Client: The target is an EVE domain-containing protein from Roseobacter sp., and the binder is an 89-residue minibinder.

Target sequence: MTSWLFLTNLHRARDFLRAGVIRTSGGRSAMLQLPRAGDQVYLYICRRISQSDAFLDLIAYRGTFPDQSVSLNGDTAAARHACRSVDFDTDFRPLFGASDVLSIAKDPKWRLVRMRGITSLPVQDATYINSLQNIEKGYSCDLQTHDMCLL

Starting binder: NIPVEEAIRRFEKALKEYKKFFTEAKKKIRDPKLLQLVNAALIAVSGVENLLKKLKKAKSEEDIASYRSRIAGLLYNMRGARRHLEANA

In silico complex, binder last:
């Protein structure tokens, strides 16, 4: 089983979560075929995207590819793009500051990795993200304001 | 709104306490699942140490805000990790 990092913006990530898919266009469409059934995917928000107040440097969602199928969403030529089903986890605890802790972000080629948009995630990085899922709930309120620096 | 110098002082105080806690926990805990969490927390400690160096050198308000937010997020994870370890160790 391989884990995958998919770079997107928060607006698109929310749409993907709601629809249970990942969609791509252009050069990324071929890369959406690389994951195998059962592989996991992590949606990474690496910067603020146009008028978004989205958190930068955030692993927002985790999911699993249920199968190998990649399809076109073909309502119109203008709306056509590659699409692949993902079973997203509903209880995933987001990782803030991902680039400050993940080994993939320390790779000299990290800039190239971010430009690709889809890449395999090292096992130690998946282990780091998943170890944080065992933390008991109840602390998100302390960090939900613009005063997150007041811990 | 806290001045950056006071934010740094508070971050350094919190980090020192978390680093001590997780370093001691690593010596004591043998449960593999809890050790994974301790190791993740220690990685976050290193992340905050690096971010504090950058924050102290930061010139622009954009960089300052970014580093403060990233530090706060990592400290949030450490707080949750500590509380989980306290409840289960």
């Amino acid at each position: 089983m391989t884990s995958w990092l998919f770079l997107t913006n928060l607006h698109r990530a929310r749409d993907f979560l709601r629809a249970g898919v990942i969609r791509t266009s252009g050069g990324r469409s071929a890369m959406l075929q690389l994951p195998r059934a059962g592989d996991q995917v992590y949606l990474y928000i690496c910067r603020r995207i146009s008028q978004s107040d989205a958190f930068l440097d955030l692993i927002a969602y985790r999911g699993t590819f249920p199968d190998q199928s990649v399809s076109l969403n073909g309502d119109t030529a203008a709306a056509r793009h590659a699409c692949r089903s993902v079973d997203f986890d509903t209880d995933f605890r987001p990782l803030f500051g991902a680039s400050d802790v993940l080994s993939i972000a320390k790779d000299p080629k990290w800039r190239l990795v971010r430009m690709r948009g889809i890449t395999s995630l090292p096992v130690q990085d998946a282990t780091y993200i998943n170890s944080l899922q065992n933390i008991e709930k109840g602390y998100s309120c302390d960090l939900q304001t613009h005063d997150m620096c007041l811990l | 709104n806290i001045p950056v110098e006071e934010a740094i002082r508070r971050f350094e105080k919190a980090l020192k306490e978390y680093k001590k806690f997780f370093t001691e926990a690593k010596k004591k805990i043998r449960d593999p699942k809890l050790l994974q969490l301790v190791n993740a927390a220690l990685i976050a400690v290193s992340g905050v140490e690096n971010l504090l160096k950058k924050l102290k050198k930061a010139k622009s308000e954009e960089d300052i805000a970014s580093y403060r937010s990233r530090i706060a997020g990592l400290l949030y994870n450490m707080r949750g990790a500590r509380r989980h370890l306290e409840a289960n160790a």

Where do they meet?

Consultant: On binder helix 2, L37, A40 and I43 cover a hydrophobic patch of target V101, Y128 and I135, while L51 rests against target D100. On helix 3, R70 forms salt bridges with target D57 and D100, L74 meets target V101, and Y76 and H84 hydrogen-bond to the target backbone. All structures and outcomes here are computed predictions, not measurements.

Client: Call the best design so far the reference. Assume the first step introduces binder replacements F11L and Q36E. Is binding predicted to drop?

Consultant: No, it's predicted to rise, and both enter the reference. Position 11, on helix 1, has no lasting target contact, and 36 only grazes target T127 and S131 either way. Binder A72 and H84 gain packing on target L150 and E136, respectively, but neither replacement can be credited alone.

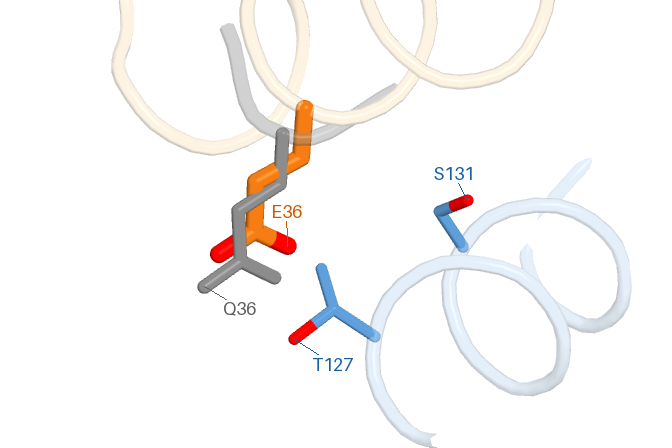
Q36E near target T127 and S131, with the old side chain gray, the new orange and target residues blue. These views use one predicted model apiece and draw its polar contacts as dashes; a bond that most other predictions lack is treated as absent in the text.

Client: Are A7L and R70W favourable or unfavourable?

Consultant: Unfavourable, by prediction. Position 7 stays off the target. Tryptophan packs against target L56, D57 and G97, but the salt bridge to target D100 goes and the binder shifts. Packing may be a poor substitute for that charge pair.

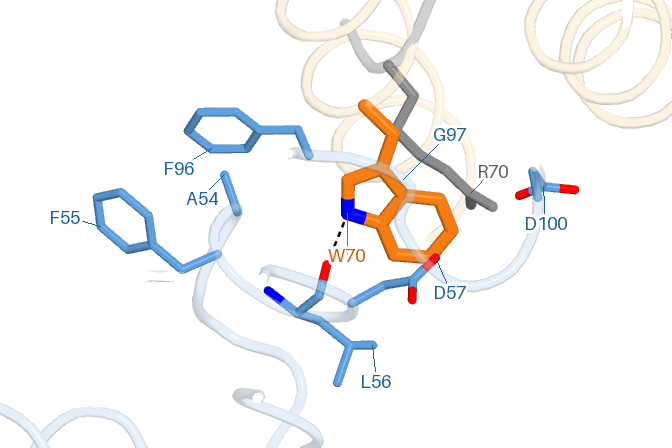
R70W among target L56, D57, G97 and D100.

Client: Is G73E with H84N better, worse or the same as the reference?

Consultant: Worse, as modelled. The binder shifts, and E73 gains contact with target F96. N84 bonds to target N134's backbone instead of E136's and loses histidine's packing on target I135 and E136, which may be the cost.

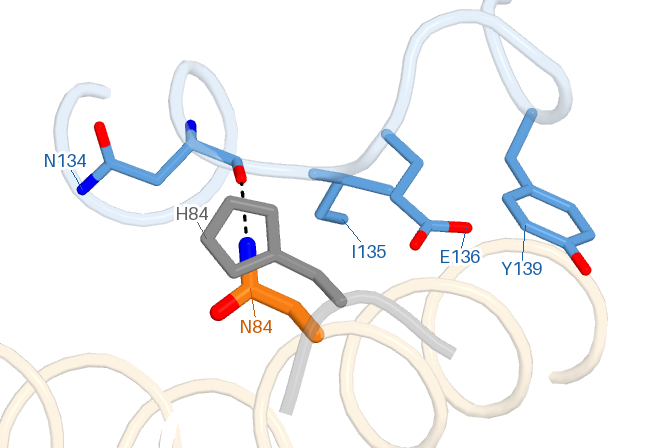
H84N beside target N134, I135 and E136.

Client: Do E36L and L51Y make a weaker or stronger partner?

Consultant: Far weaker, the prediction suggests, with no reliable bound arrangement. E36 only brushes the target in the reference, while L51 lies against target D100. Tyrosine might crowd that spot, but the two effects can't be separated.

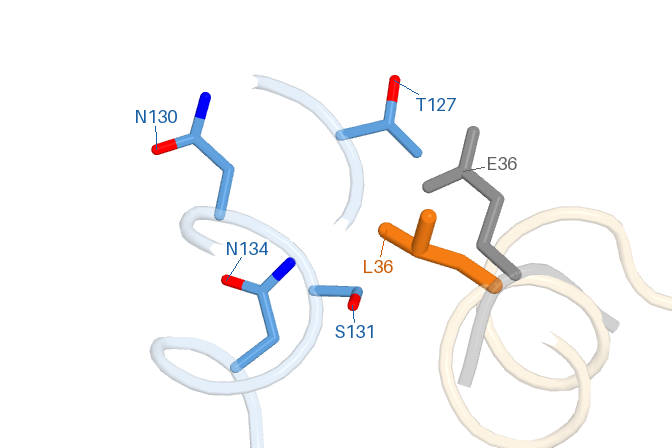
E36L overlaid on the reference pose, near target T127 and S131.

Client: If the reference acquires A44G, R68Y and L74K, which way does binding move?

Consultant: Sharply downward, in the prediction, and the binder finds no clear placement. Reference A44 and R68 make only glancing contacts, whereas L74 covers target V101. Lysine would bring charge onto that hydrophobic surface, and glycine may loosen helix 2.

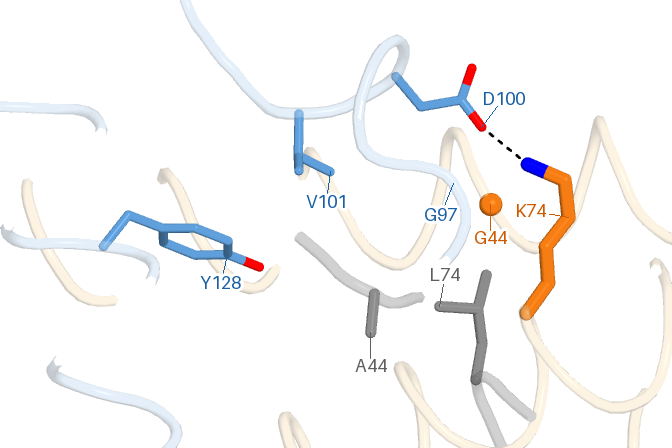
L74K and A44G near target V101 and Y128.

Client: Assume L37T and R70K are introduced. Is binding predicted to drop?

Consultant: Yes, steeply, leaving no dependable pose. Threonine is shorter and more polar than L37, which fits against target L132 and I135. Lysine keeps R70's charge but may not reproduce its geometry at target D100.

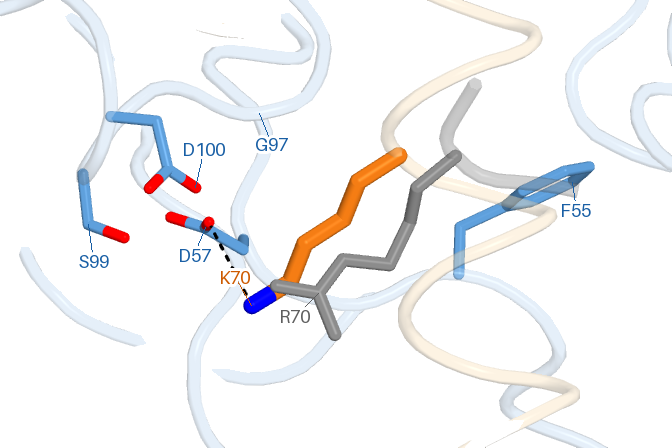
R70K near target D57 and D100.

Client: Are L11F and G80A favourable or unfavourable?

Consultant: Neither; the prediction looks neutral, so the reference stands. The restored F11 stays off the target, and A80, like glycine, skims target I135. The binder shifts, with Y76 and H84 losing target C141 and E136 respectively, so the contacts don't explain the level result.

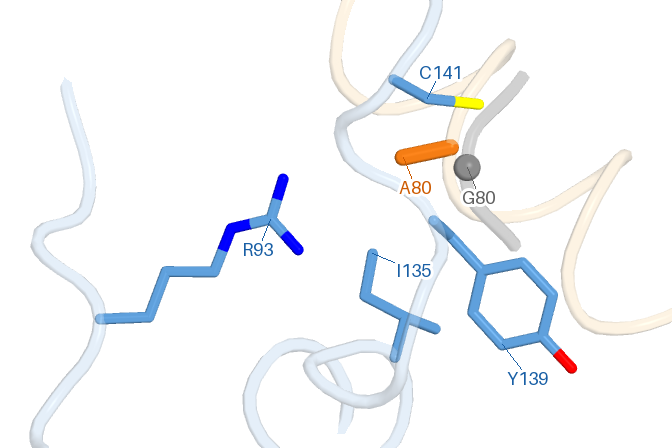
G80A near target I135 and Y139.

Client: Is R10V with H84S better, worse or the same?

Consultant: Predicted to be worse. Position 10 has no stable target contact. S84 keeps the hydrogen bond to target E136's backbone and still meets target I135, but no longer packs against E136. Histidine's ring may therefore contribute beyond its hydrogen bond.

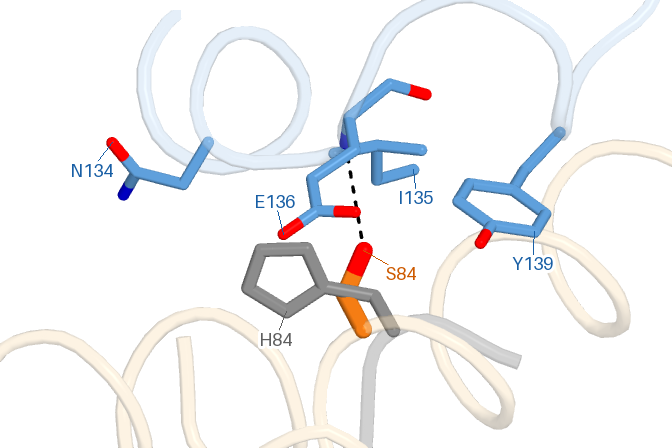
H84S beside target I135 and E136.

Client: Do R10K and R70Y give a weaker or stronger partner?

Consultant: Much weaker, as computed, with no convincing complex. R10K is a conservative replacement outside the interface, so suspicion falls on tyrosine, which cannot keep R70's salt bridge to target D100.

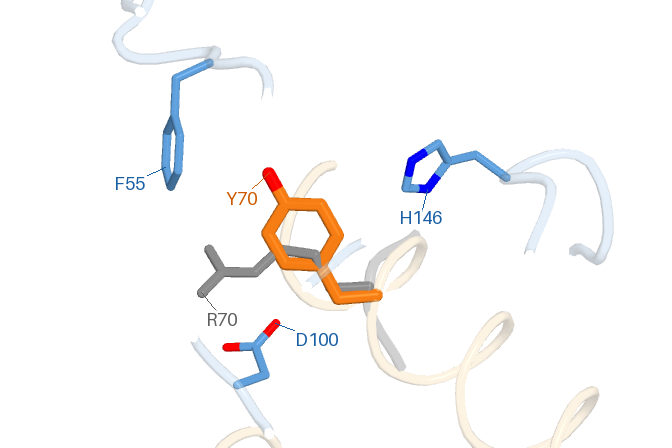
R70Y overlaid on the reference pose, near target F55 and D100.

Client: Suppose the reference acquires L37H, L51H and Y76S. Where does binding go?

Consultant: Far downward, by prediction, and the placement becomes uncertain. Polar histidines replace leucines that contact target L132, I135 and D100. Serine probably can't reach as Y76 does to target C141 and the backbone of S140. Any of these could contribute.

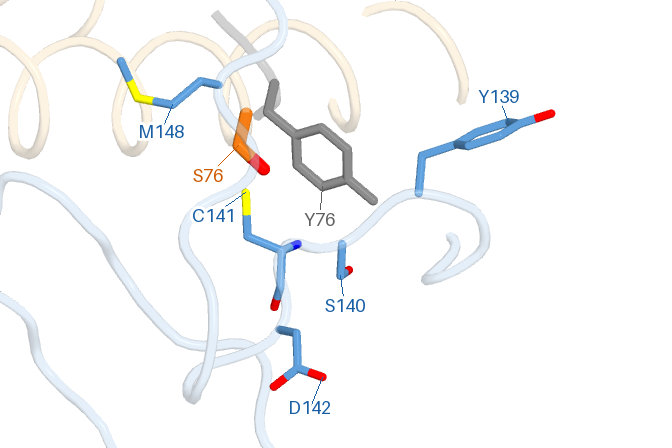
Y76S near target Y139, S140 and C141.

Client: Assume A44L and S69N come next. Is binding predicted to drop?

Consultant: Yes, greatly, with no settled pose. Lost contacts don't explain it: reference S69 has no steady partner, and A44 just grazes target V101 and Y128. Perhaps leucine is too large for that gap.

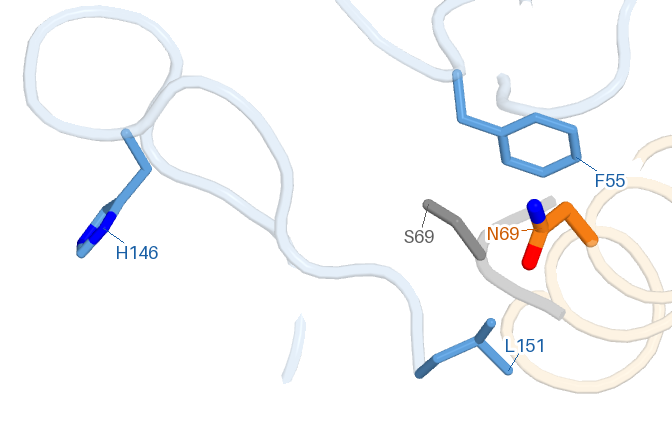
S69N near target F55, H146 and L151.

Client: Is the step to I2L and N77E favourable or unfavourable?

Consultant: Favourable in the prediction, and both join the reference. Position 2, in a loop, stays off the target. N77 only skims target L95, L132 and I135, whereas negatively charged E77 forms a salt bridge with target R93, plausibly the main gain. Binder A40 also picks up target L132.

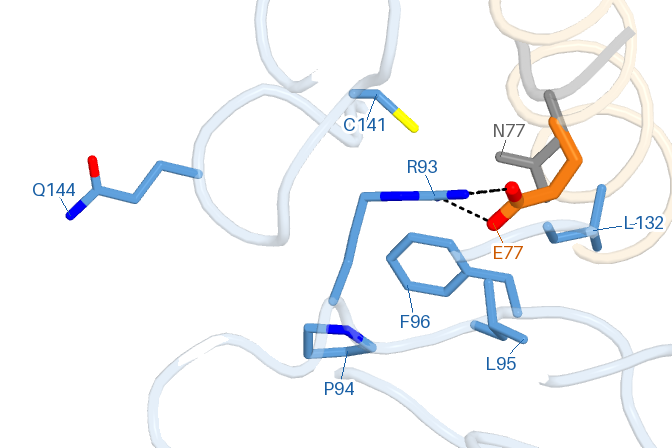
N77E near target R93, L95 and L132.

Client: Is the L37I, R70D and L74Y variant better, worse or the same?

Consultant: Far worse, as modelled, with no trustworthy arrangement. Although R70 sits near the target's positive R47, it pairs with target D100, which aspartate would repel. The other replacements could disturb packing, by 37 on target L132 and I135, and by 74 on target G97 and V101.

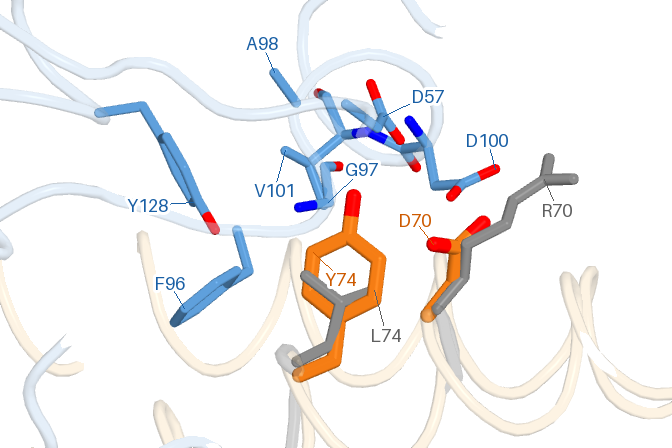
R70D and L74Y overlaid on the reference pose, near target D100 and V101.

Client: Do E36R and I43S make a weaker or stronger partner?

Consultant: A far weaker one is predicted, without a defined pose. I43 covers target V101 and Y128, a job ill suited to small, polar serine. The charge reversal at 36, which lightly touches target S131, may also matter.

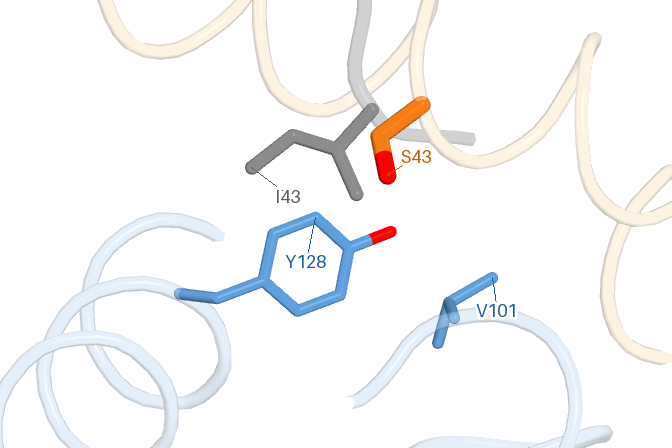
I43S beside target V101 and Y128.

Client: If the reference acquires R70K and E77F, which way does binding move?

Consultant: Downward, the prediction says. K70 pairs with target D57 instead of D100, which binder K54 takes up. F77 trades the bridge to target R93 for packing on target L132 and I135, while binder L37 and A40 lose L132. The new contacts apparently don't repay the old.

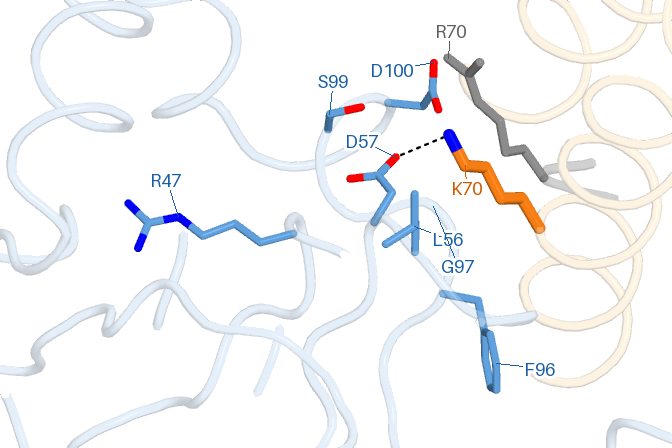
R70K among target R47, D57, G97 and D100.

Client: Assume K33E, S69V and R83K are introduced. Is binding predicted to drop?

Consultant: Yes, it's predicted to drop. E33 turns a faint contact with target N134 into a hydrogen bond, position 69 remains marginal, and K83 rests on target Y139 as arginine does. These contacts leave the decline unexplained.

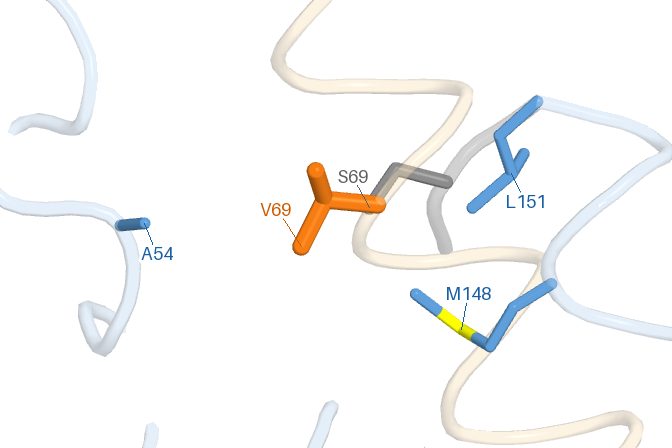
S69V near target A54, M148 and L151.

Client: Are R70T and E77P favourable or unfavourable?

Consultant: Strongly unfavourable, as computed, with no credible placement. The step removes the charges that pair with target D100 and R93, and proline probably distorts helix 3 as well.

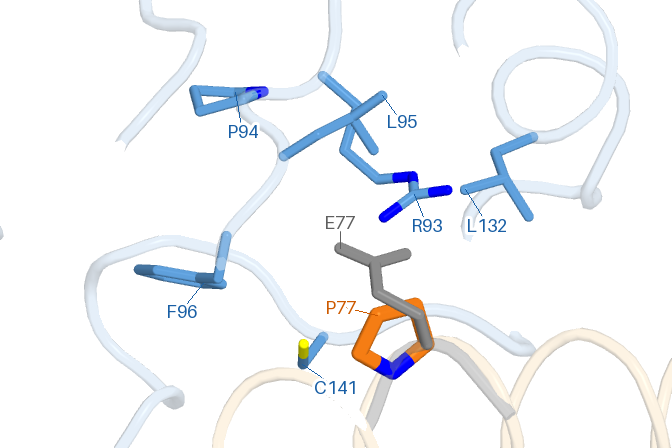
E77P overlaid on the reference pose, near target R93 and L95.

Client: Is the L2I, G47A and N88H variant better, worse or the same?

Consultant: Better, by prediction, so all three carry forward. The restored I2 brushes target L151. Two faint contacts become firmer: A47 packs against target D100, and H88 hydrogen-bonds to target E136. Alanine may also steady helix 2. Binder E36 and Y76 gain packing while A40 and L74 lose some, and the credit can't be divided.

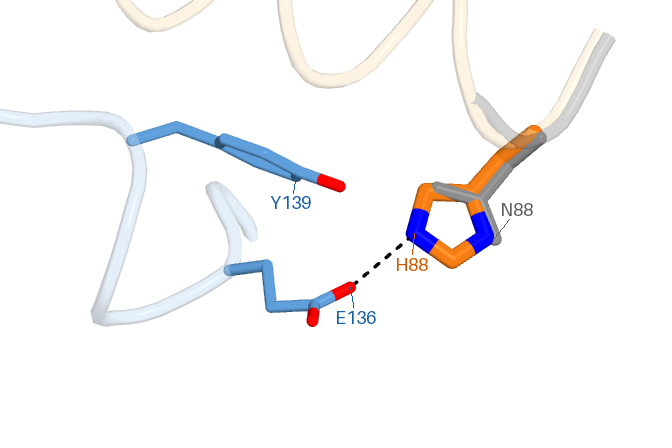
N88H beside target E136 and Y139.

Client: Do N1S, A41G and A87K make a weaker or stronger partner?

Consultant: Apparently neither; predicted binding stays level, and the reference is kept. Positions 1 and 41 make no lasting target contact. K87 retains packing on target Y139 and adds a salt bridge to target E136. That bridge may be worth little, or glycine's cost to the helix may offset it.

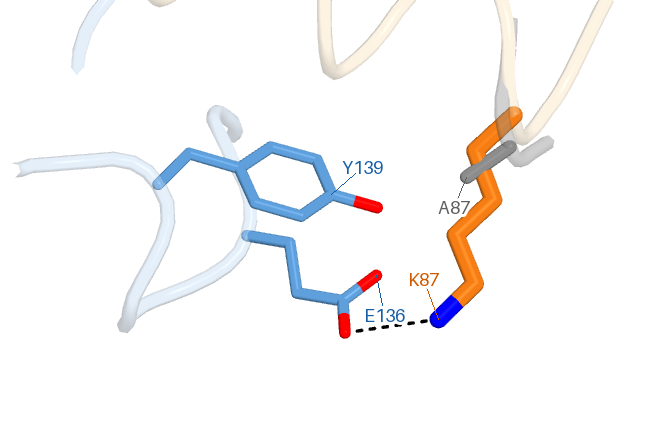
A87K beside target E136 and Y139.

Client: Which design comes out best overall?

Consultant: The one carrying F11L, Q36E, G47A, N77E and N88H. It is predicted to bind far better than the start, with a confidently modelled interface.

Its sequence: NIPVEEAIRRLEKALKEYKKFFTEAKKKIRDPKLLELVNAALIAVSAVENLLKKLKKAKSEEDIASYRSRIAGLLYEMRGARRHLEAHA

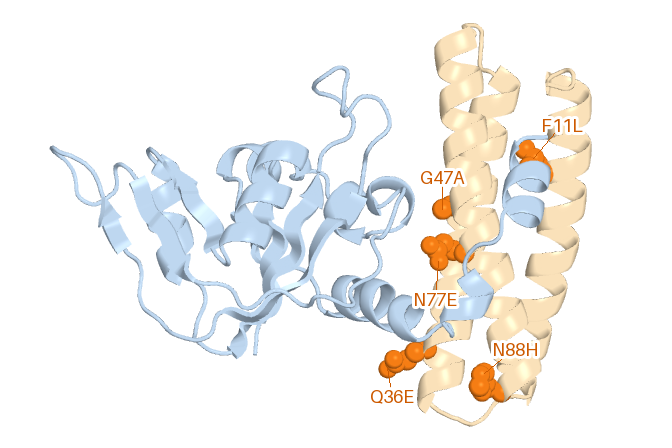
The final complex, with the target pale blue, the binder pale orange and side chains that differ from the start as orange spheres.

Client: So what does this target want from a binder?

Consultant: The predictions favour a hydrophobic face on helix 2: L37 against target I135, A40 against target Y128, and I43 across target V101 and Y128. Beside these, A47 and L51 meet target D100, and position 44 probably needs to stay small.

On helix 3, they favour complementary charges, with arginine at 70 for target D100 and glutamate at 77 for target R93. Every variant replacing R70 fares worse, even with lysine, though each also carries another change. Rings that can hydrogen-bond suit the rest: Y76 against target T145, H146 and C149, H84 against target I135, E136 and Y139, and H88 reaching target E136.

Because replacements always come in groups, the cautions are inferences. The predictions argue against polar residues at 37, 43 and 74, extra bulk at 44 or 51, smaller side chains at 76 and 84, and proline within helix 3. They favour adding contacts while preserving the hydrophobic face and both salt bridges.